Researcher: The target is a YaeQ family protein from Demequina.

Target sequence: MSLRVARHPSETAAFLVTRVLAYCLEFREGLAFGAGIATTDEPAVIARDLTGAVTAWIEVGAPEADRLHHGSRLAEYTAVYTHRDPGKVLARWDGKRIHGREDIVLHAYDGAFVDDVAQRLERRNRLTVTVTERHLYVDFNGEALETQVTDHPLG

Starting binder: MPEELFFEVAVVRQRPRPGRVRLRDGEEIDFDAFGYERDASGRPVRLHVAYVDPETGRPALLTLELSPEEQELAERLPPEEIVFSRR

Here is the predicted structure of the unmutated complex.
């Protein structure tokens, strides 16, 4: 599939890589990149059904609890993908009100892996993502990389 | 970093299924999962198998480019019944 990804001027390469990978892992009909970092009204990755209703709200990085609360009230499915330390990201949400909290999972990539992809970003990229249980095997612009993906329920 | 980036993407999801792949050079690899990477027409162009590398004990991936004959066989036969060439 072919993706055109607009970069926000304040967006880090690591954040961009993380949302592109989240898009790949969550791919389904109606999935698109949202305005995310540029607005409070859309996540980094969003899915809509044929009626326009939001079916997935996918945040990236270390979003504020209010964003998750908002997204989870709109969408049947809410998730977070991060390249940051999952323990520190989870701590941001301790004691915070998040709708459907028990159904939300934080997915974490190794930060070093995301940095390796980020330093190889070009204007035009080739990306193969092979998903095997808890591992991603990535061929990025001819470079073979790998990461674990760890899952952390918000609880 | 550019204002817009373009990605040509393939996502291959492997099926958990133990098996064995044989290579034309005589090598055999016991795998835990496999998946085919398909081109735009849906034709299998690469086989990916996941295994535990016996020398390191770590997860590893073998990726095999498929010849036209291997592509045709892959649509009809399980990977154990095909002898693959290493790229």
């Amino acid at each position: 599939m072919s993706l055109r990804v607009a970069r926000h001027p304040s967006e880090t390469a690591a954040f961009l890589v993380t949302r592109v990978l989240a898009y790949c892992l969550e791919f389904r009909e109606g999935l698109a990149f949202g305005a995310g970092i540029a607005t409070t009204d859309e996540p980094a990755v969003i899915a809509r059904d044929l009626t326009g209703a939001v079916t997935a709200w996918i945040e990236v990085g270390a979003p504020e609890a209010d964003r998750l609360h908002h997204g989870s009230r709109l969408a049947e499915y809410t998730a977070v993908y991060t390249h940051r330390d999952p323990g520190k990201v989870l701590a941001r949400w301790d004691g915070k009100r998040i709708h459907g909290r028990e159904d939300i999972v934080l997915h974490a990539y190794d930060g070093a892996f995301v940095d390796d992809v980020a330093q190889r970003l070009e204007r035009r990229n080739r990306l193969t993502v092979t998903v095997t249980e808890r591992h991603l095997y990535v061929d990025f612009n001819g470079e073979a990389l790998e990461t674990q993906v760890t899952d952390h329920p918000l609880g | 970093m550019p204002e817009e980036l373009f990605f040509e993407v393939a996502v291959v999801r492997q099926r958990p299924r133990p098996g064995r792949v044989r290579l034309r050079d005589g090598e055999e690899i016991d795998f835990d999962a496999f998946g085919y990477e398909r081109d735009a027409s849906g034709r299998p162009v690469r086989l990916h198998v996941a295994y535990v590398d016996p020398e390191t004990g770590r997860p590893a991936l073998l990726t095999l480019e498929l010849s036209p004959e291997e592509q045709e066989l892959a649509e009809r036969l399980p990977p154990e019944e095909i002898v693959f060439s290493r790229r």

Modeller: All structures and outcomes here come from computation, not from experiment.

Researcher: Would the binder bind better or worse after Gln14Leu?

Modeller: Far better, by prediction. In the loop after the binder's first strand, leucine keeps glutamine's backbone hydrogen bond to target Val131 and its packing against Thr130 and Thr132, but loses a hydrogen bond to Thr132. The threonines' methyl groups may suit a nonpolar neighbour. This candidate becomes the reference.

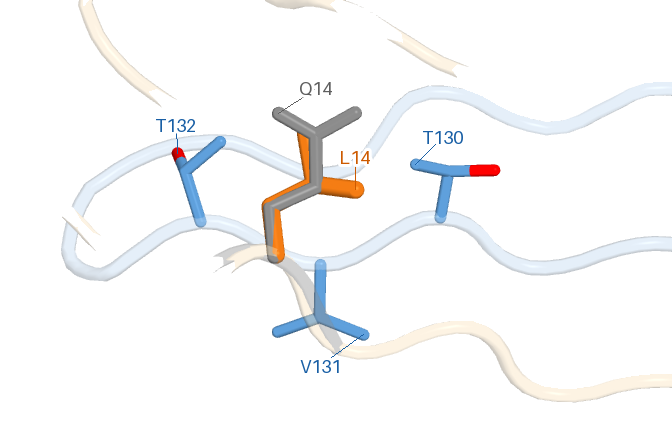
Gln14Leu beside target Thr130, Val131 and Thr132, with the old side chain gray, the new one orange and target residues blue. These views use one predicted model apiece and draw its polar contacts as dashes; a bond that most other predictions lack is treated as absent in the text.

Researcher: Do Glu4Lys, Phe7Glu and Glu8Ala together improve affinity?

Modeller: No, predicted affinity drops. All lie in the first strand. Phe7 fills a largely hydrophobic pocket that includes target Leu3, Val5, Leu16, Val20, Leu121 and Phe140, whereas Glu7 forms a salt bridge with target Arg124. The strand's pairing slips: Lys4 leaves target Arg4 for Val5 and Leu121, and Ala8 loses its hydrogen bonds. Burying a charge is costly, which may explain the slip, though the substitutions aren't separated.

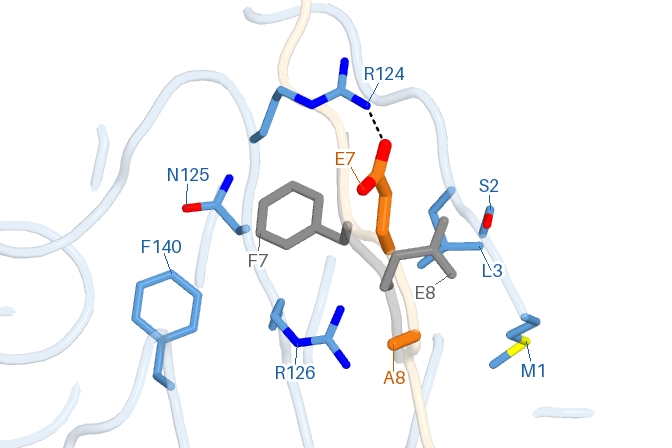
Phe7Glu and Glu8Ala, with target residues including Leu3, Arg124, Asn125 and Phe140.

Researcher: What verdict would you give Leu5Met, Phe7Asn and Leu61Asn?

Modeller: Unfavourable; modelled binding goes down. Asn7 abandons the pocket for target Arg124 and Asn125, and Met5 pairs with Asn125 instead of Val5, so the strand has slipped again. In the binder's fifth strand, Asn61 keeps leucine's contact with target Tyr137 but loses Thr130. Lost hydrophobic packing is a plausible cause.

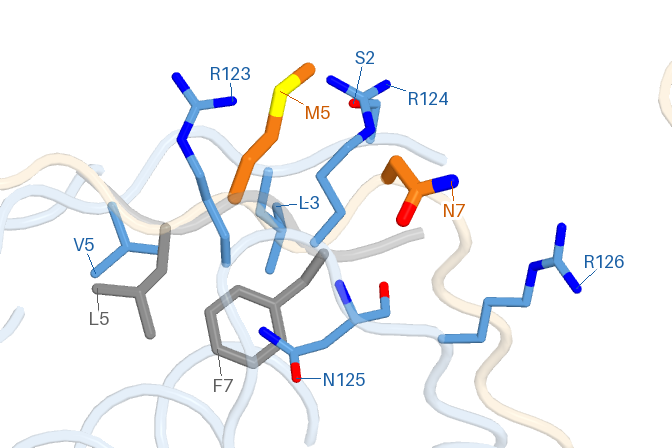
Phe7Asn and Leu5Met, with target residues including Leu3, Val5, Arg124 and Asn125.

Researcher: Is binding better or worse after Glu55Ala?

Modeller: Neither; it is expected to be similar. This binder loop position has no lasting contact with the target as either residue, so its charge seems unimportant. The reference keeps Glu55.

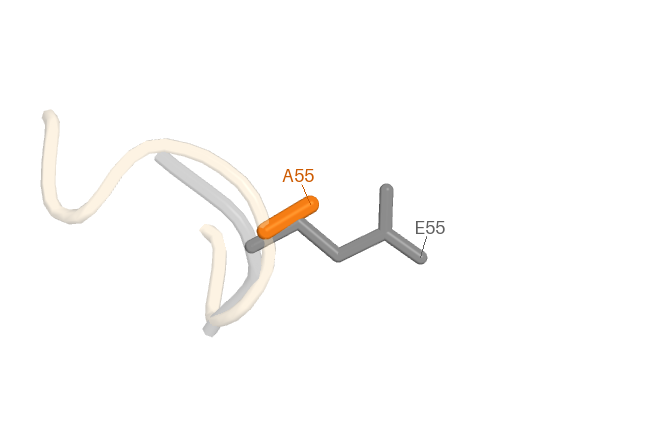
Glu55Ala, with no target residue near enough to draw.

Researcher: Does Glu37Ser improve affinity?

Modeller: No, computed affinity is steady. Glu37, in the binder's third strand, only grazes target Thr128, and the shorter serine makes no consistent contact. There was apparently little to lose, and the reference stands.

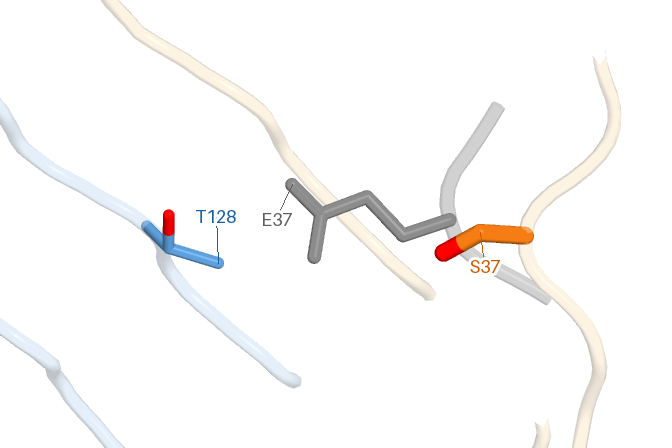
Glu37Ser near target Thr128.

Researcher: What is your verdict on Val9Ala?

Modeller: Neutral; predicted binding is flat. Binder Val9 nestles against target Met1, Leu3, Cys24 and Leu127. Alanine retains only the Leu127 packing, but preserves the backbone hydrogen bond to Met1, which may matter more here than bulk. Val9 stays.

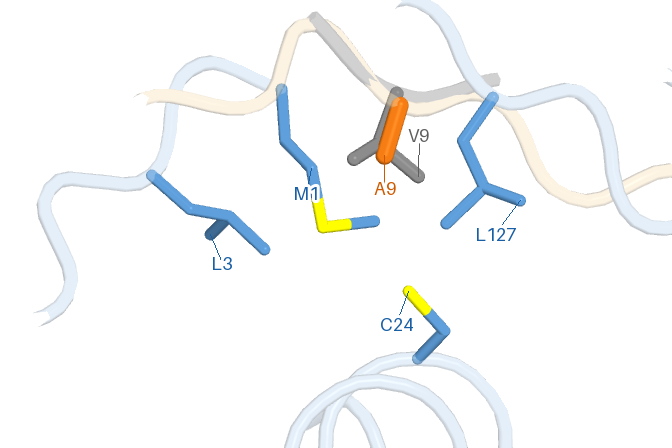
Val9Ala among target Met1, Leu3, Cys24 and Leu127.

Researcher: Would the binder bind better or worse after Phe7Leu?

Modeller: Neither, in the prediction. Leucine stays in the pocket and remains paired with target Leu3. It no longer reaches Leu16, Val20, Leu121 or Phe140, but keeps Leu3, Val5 and Asn125 and adds Leu127. That suggests the pocket needs hydrophobic character more than an aromatic ring. The reference keeps Phe7.

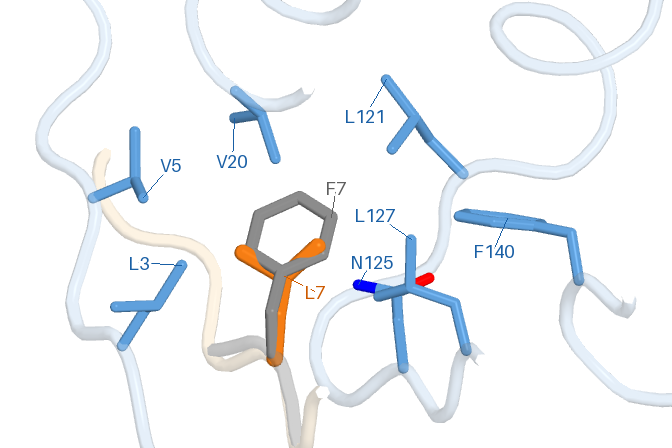
Phe7Leu, with target residues including Leu3, Val5, Leu127 and Phe140.

Researcher: Does affinity improve with Leu5Phe, Arg58Tyr and Pro59Phe?

Modeller: No, modelled affinity falls. Phe5 extends leucine's packing from target Leu121 to Arg7, Leu16, Glu122 and Arg123. In the fifth strand, Phe59 adds target Tyr137 to proline's contact with His135. However, Tyr58 gives up arginine's salt bridge to target Glu146 and finds no replacement. That loss, or removing a proline's rigidity, could outweigh the extra packing.

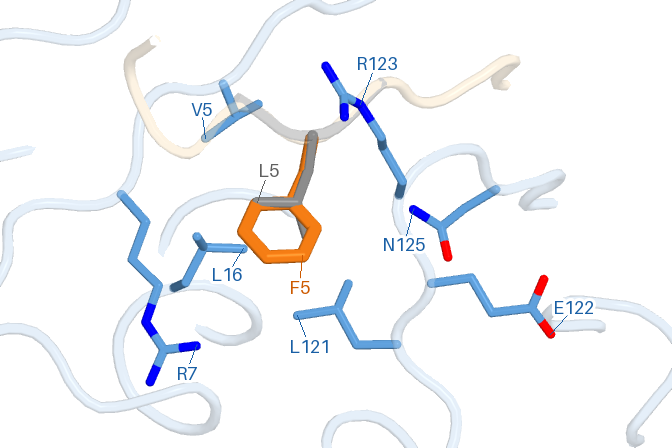
Leu5Phe, with target residues including Arg7, Leu16, Leu121 and Arg123.

Researcher: How would you judge Leu5Tyr alone?

Modeller: Neutral; computed binding hardly changes. Tyrosine packs against the same residues as phenylalanine and adds a hydrogen bond to target Arg7, while binder Phe6 loses its packing against Arg123. A ring is tolerated here, hinting that the previous candidate's trouble lay at 58 or 59. Leu5 stays.

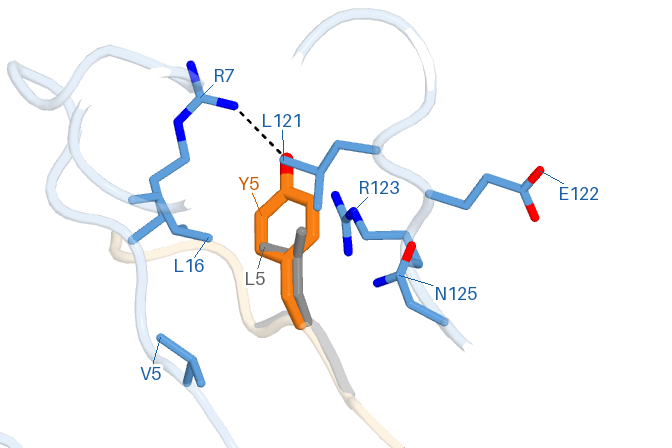
Leu5Tyr, with target residues including Arg7, Leu16, Leu121 and Glu122.

Researcher: Better or worse after Phe7His?

Modeller: Far worse, by prediction. The binder shifts on the target: His7 pairs with target Val5 instead of Leu3, lies against Arg7 and Leu121, and hydrogen-bonds to the backbone of Glu122. Neighbouring binder residues change partners too. Histidine is aromatic but polar, so, like glutamate and asparagine, it seems unable to anchor the strand in the pocket.

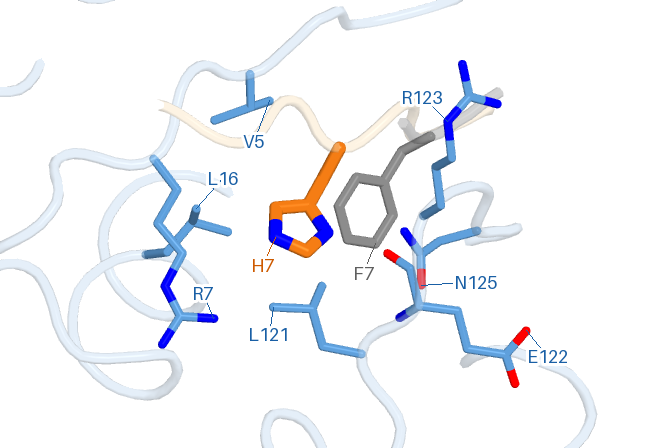
Phe7His, with the old binder laid onto the new pose, near target Val5, Arg7, Leu121 and Glu122.

Researcher: Do Pro2Arg, Val9Ile and Leu14Trp raise affinity?

Modeller: No, predicted affinity drops sharply. Near the binder's N-terminus, Arg2 lies against target Ala6 and His8, where proline only brushed Arg7 and Pro9. Ile9 keeps most of valine's contacts, and Trp14 keeps leucine's. Elsewhere, binder His48, Arg58 and Pro59 lose their hold on target Thr130, Glu146 and His135. Added bulk may disturb that second patch, but no single substitution can be blamed.

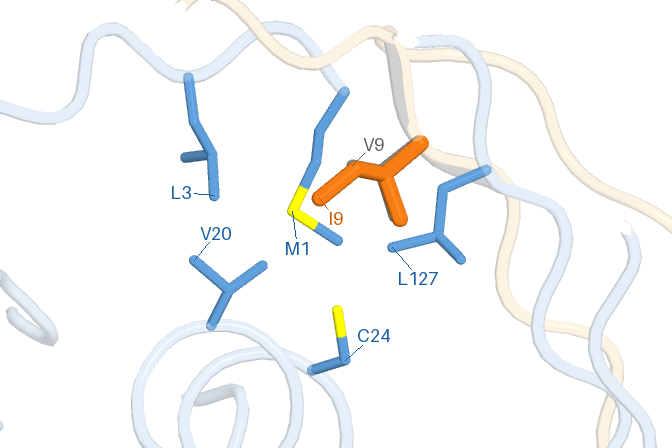
Val9Ile, with target Met1, Leu3, Val20, Cys24 and Leu127.

Researcher: What verdict does Glu3Asp get?

Modeller: Neutral; expected binding is level. At the start of the first strand, aspartate keeps the backbone pairing with target Arg7 and adds a salt bridge to it. Water competes for charged groups, so the bridge may be worth little. The reference is unchanged.

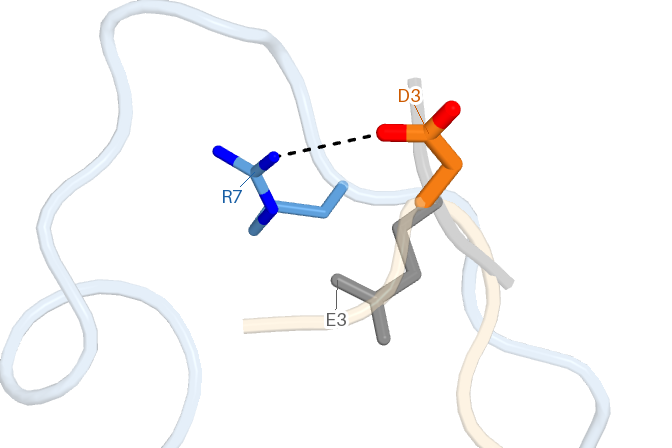
Glu3Asp beside target Arg7.

Researcher: Would the binder bind better or worse with Ala10Pro, Leu14Gln and Ala60Arg?

Modeller: Much worse, as modelled. Proline has no backbone NH to donate, and Pro10 loses alanine's pairing with target Leu127, although it touches Arg126 and Thr128. Gln14 regains its hydrogen bond to target Thr132 but reverses the earlier favourable substitution. Arg60, in the fifth strand, only skims target Tyr137, as alanine does. The broken pairing and the reversal probably both contribute.

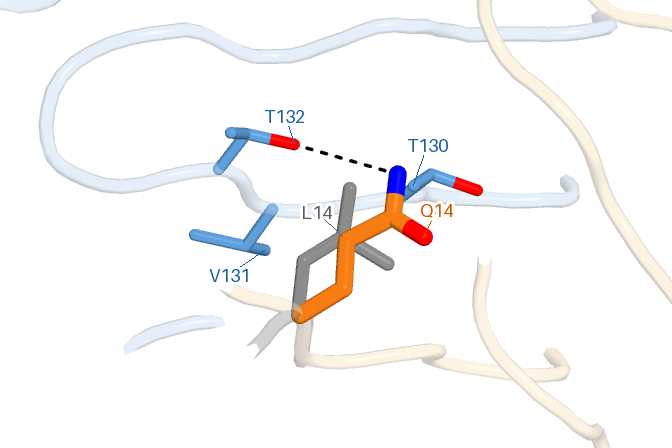
Leu14Gln beside target Thr130, Val131 and Thr132.

Researcher: Does Met1Glu improve affinity?

Modeller: No, computed affinity holds steady. The binder's terminal methionine rests on target Arg7, while glutamate just grazes Pro9. Chain ends are often mobile, and this one seems to contribute little. Met1 stays.

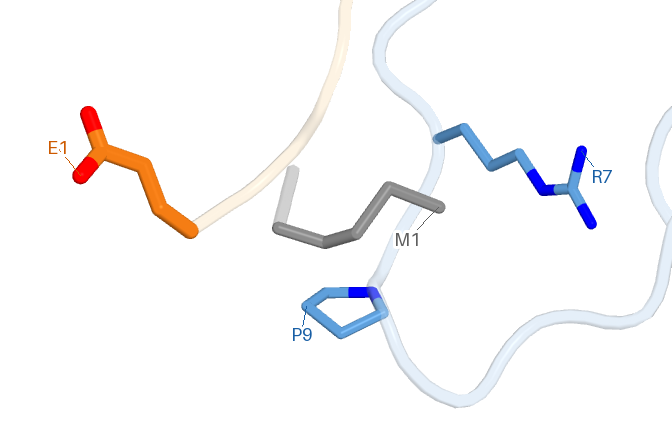
Met1Glu near target Arg7 and Pro9.

Researcher: What is the verdict on Met1Ile, Glu8Met and Leu14Val?

Modeller: Unfavourable; predicted binding declines. Ile1 trades packing against target Arg7 for a backbone hydrogen bond. Met8 stays paired with target Asn125 and Leu127 but loses glutamate's packing and hydrogen bond with Ser2. Val14 keeps leucine's partners. Its shorter side chain might fit them less well, but the contacts don't settle the cause.

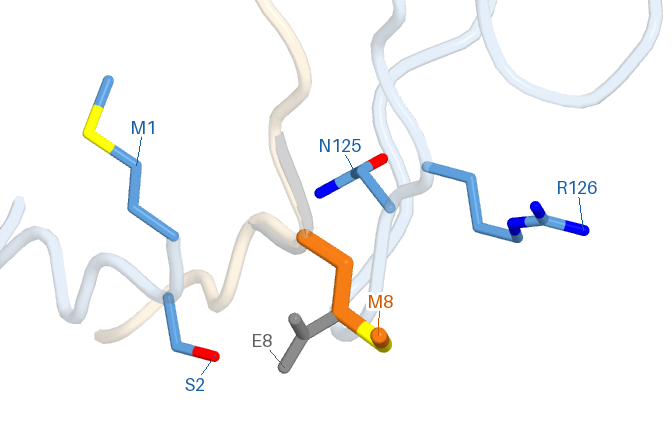
Glu8Met, with target Met1, Ser2, Asn125 and Arg126.

Researcher: Is binding better or worse after Glu8Leu, Ala10Val and Val11Ile?

Modeller: Better, by prediction. Leu8 also gives up target Ser2 while keeping its backbone pairing. Val10 stays paired with target Leu127 and Val129 and adds packing against Thr128. Ile11 reaches target Met1 as well as Cys24, which valine already touched. Modest added nonpolar surface and valine's preference for strands could both help, though the credit belongs to the set. This candidate becomes the reference.

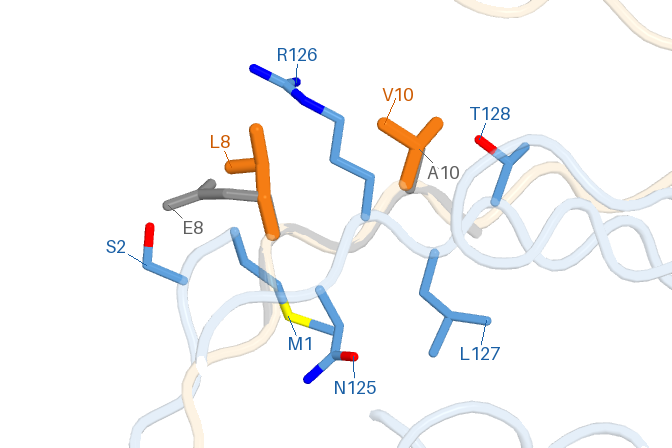
Glu8Leu and Ala10Val, with target residues including Ser2, Asn125, Leu127 and Thr128.

Researcher: Do Leu8Trp, Val12Trp and Ala60Trp improve on that affinity?

Modeller: No, modelled affinity falls steeply. Trp8 adds packing against target Met1 and Ser2. Trp12 keeps valine's pairing with target Val129 and Val131 and its contact with Thr130, while Trp60 still scarcely meets Tyr137. Binder Leu14 and His48 lose packing against target Val131 and Thr130, respectively, so the large rings may crowd their neighbours.

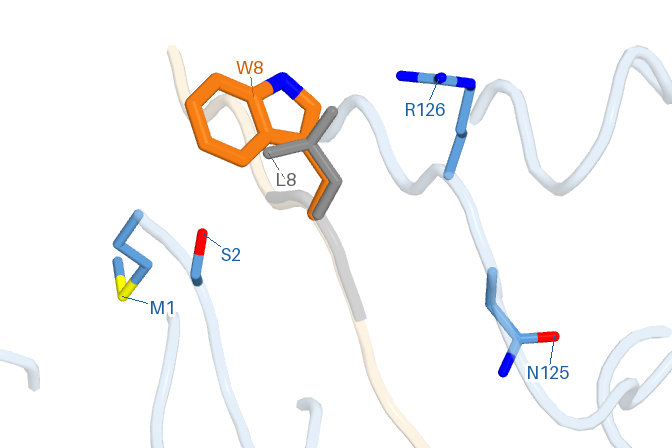
Leu8Trp, with target Met1, Ser2, Asn125 and Arg126.

Researcher: What verdict would you give Val10Glu, Pro59Ile and Ala60Ser?

Modeller: Strongly unfavourable; predicted binding goes far down. Glu10 keeps valine's contacts, Ile59 keeps proline's and adds a backbone hydrogen bond to target Tyr137, and Ser60 remains marginal. Binder Ala50 loses its packing against Tyr137. These small differences don't explain the drop, though a charge beside target Thr128 or the loss of proline might.

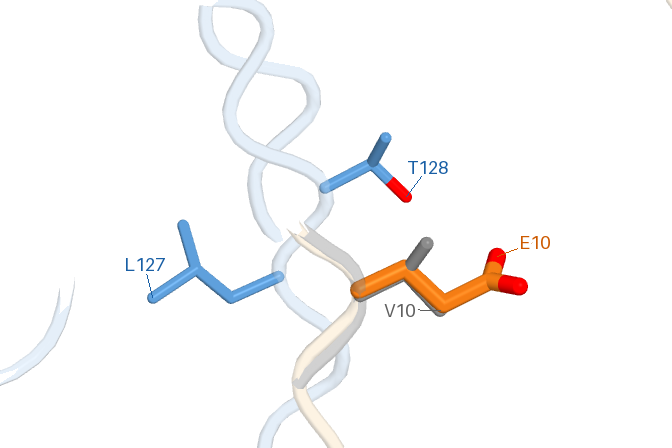
Val10Glu beside target Leu127 and Thr128.

Researcher: Which design is best overall?

Modeller: The one carrying Glu8Leu, Ala10Val, Val11Ile and Gln14Leu. It is predicted to bind far better than the start, with a confidently modelled interface.

Final binder: MPEELFFLVVIVRLRPRPGRVRLRDGEEIDFDAFGYERDASGRPVRLHVAYVDPETGRPALLTLELSPEEQELAERLPPEEIVFSRR

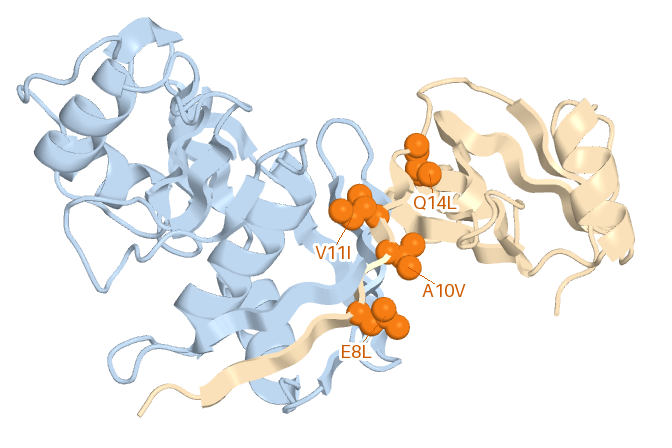
The final complex, with the target pale blue, the binder pale orange and side chains that differ from the start as orange spheres.

Researcher: What does this target want from a binder?

Modeller: The predictions favour a strand, binder residues 3 to 12, that pairs with the target's N-terminal strand on one side and its Arg123 to Val131 stretch on the other. Position 7 needs a hydrophobic anchor, phenylalanine or leucine. Leucine at 14 gives the clearest single gain, and leucine, valine and isoleucine at 8, 10 and 11 help as a set. Binder His48, Ala50, Arg58, Pro59 and Leu61 form a second patch against target Thr130, His135, Tyr137 and Glu146 that seems worth preserving. Positions 1, 3, 5, 9, 37 and 55 tolerate the single substitutions tried.

Above all, the predictions argue against polar or charged residues at 7. Less certainly, since these came in combinations, they disfavour proline or glutamate at 10, replacing Arg58 or Pro59, and loading the interface with tryptophans. Extra contacts alone do not guarantee better predicted binding.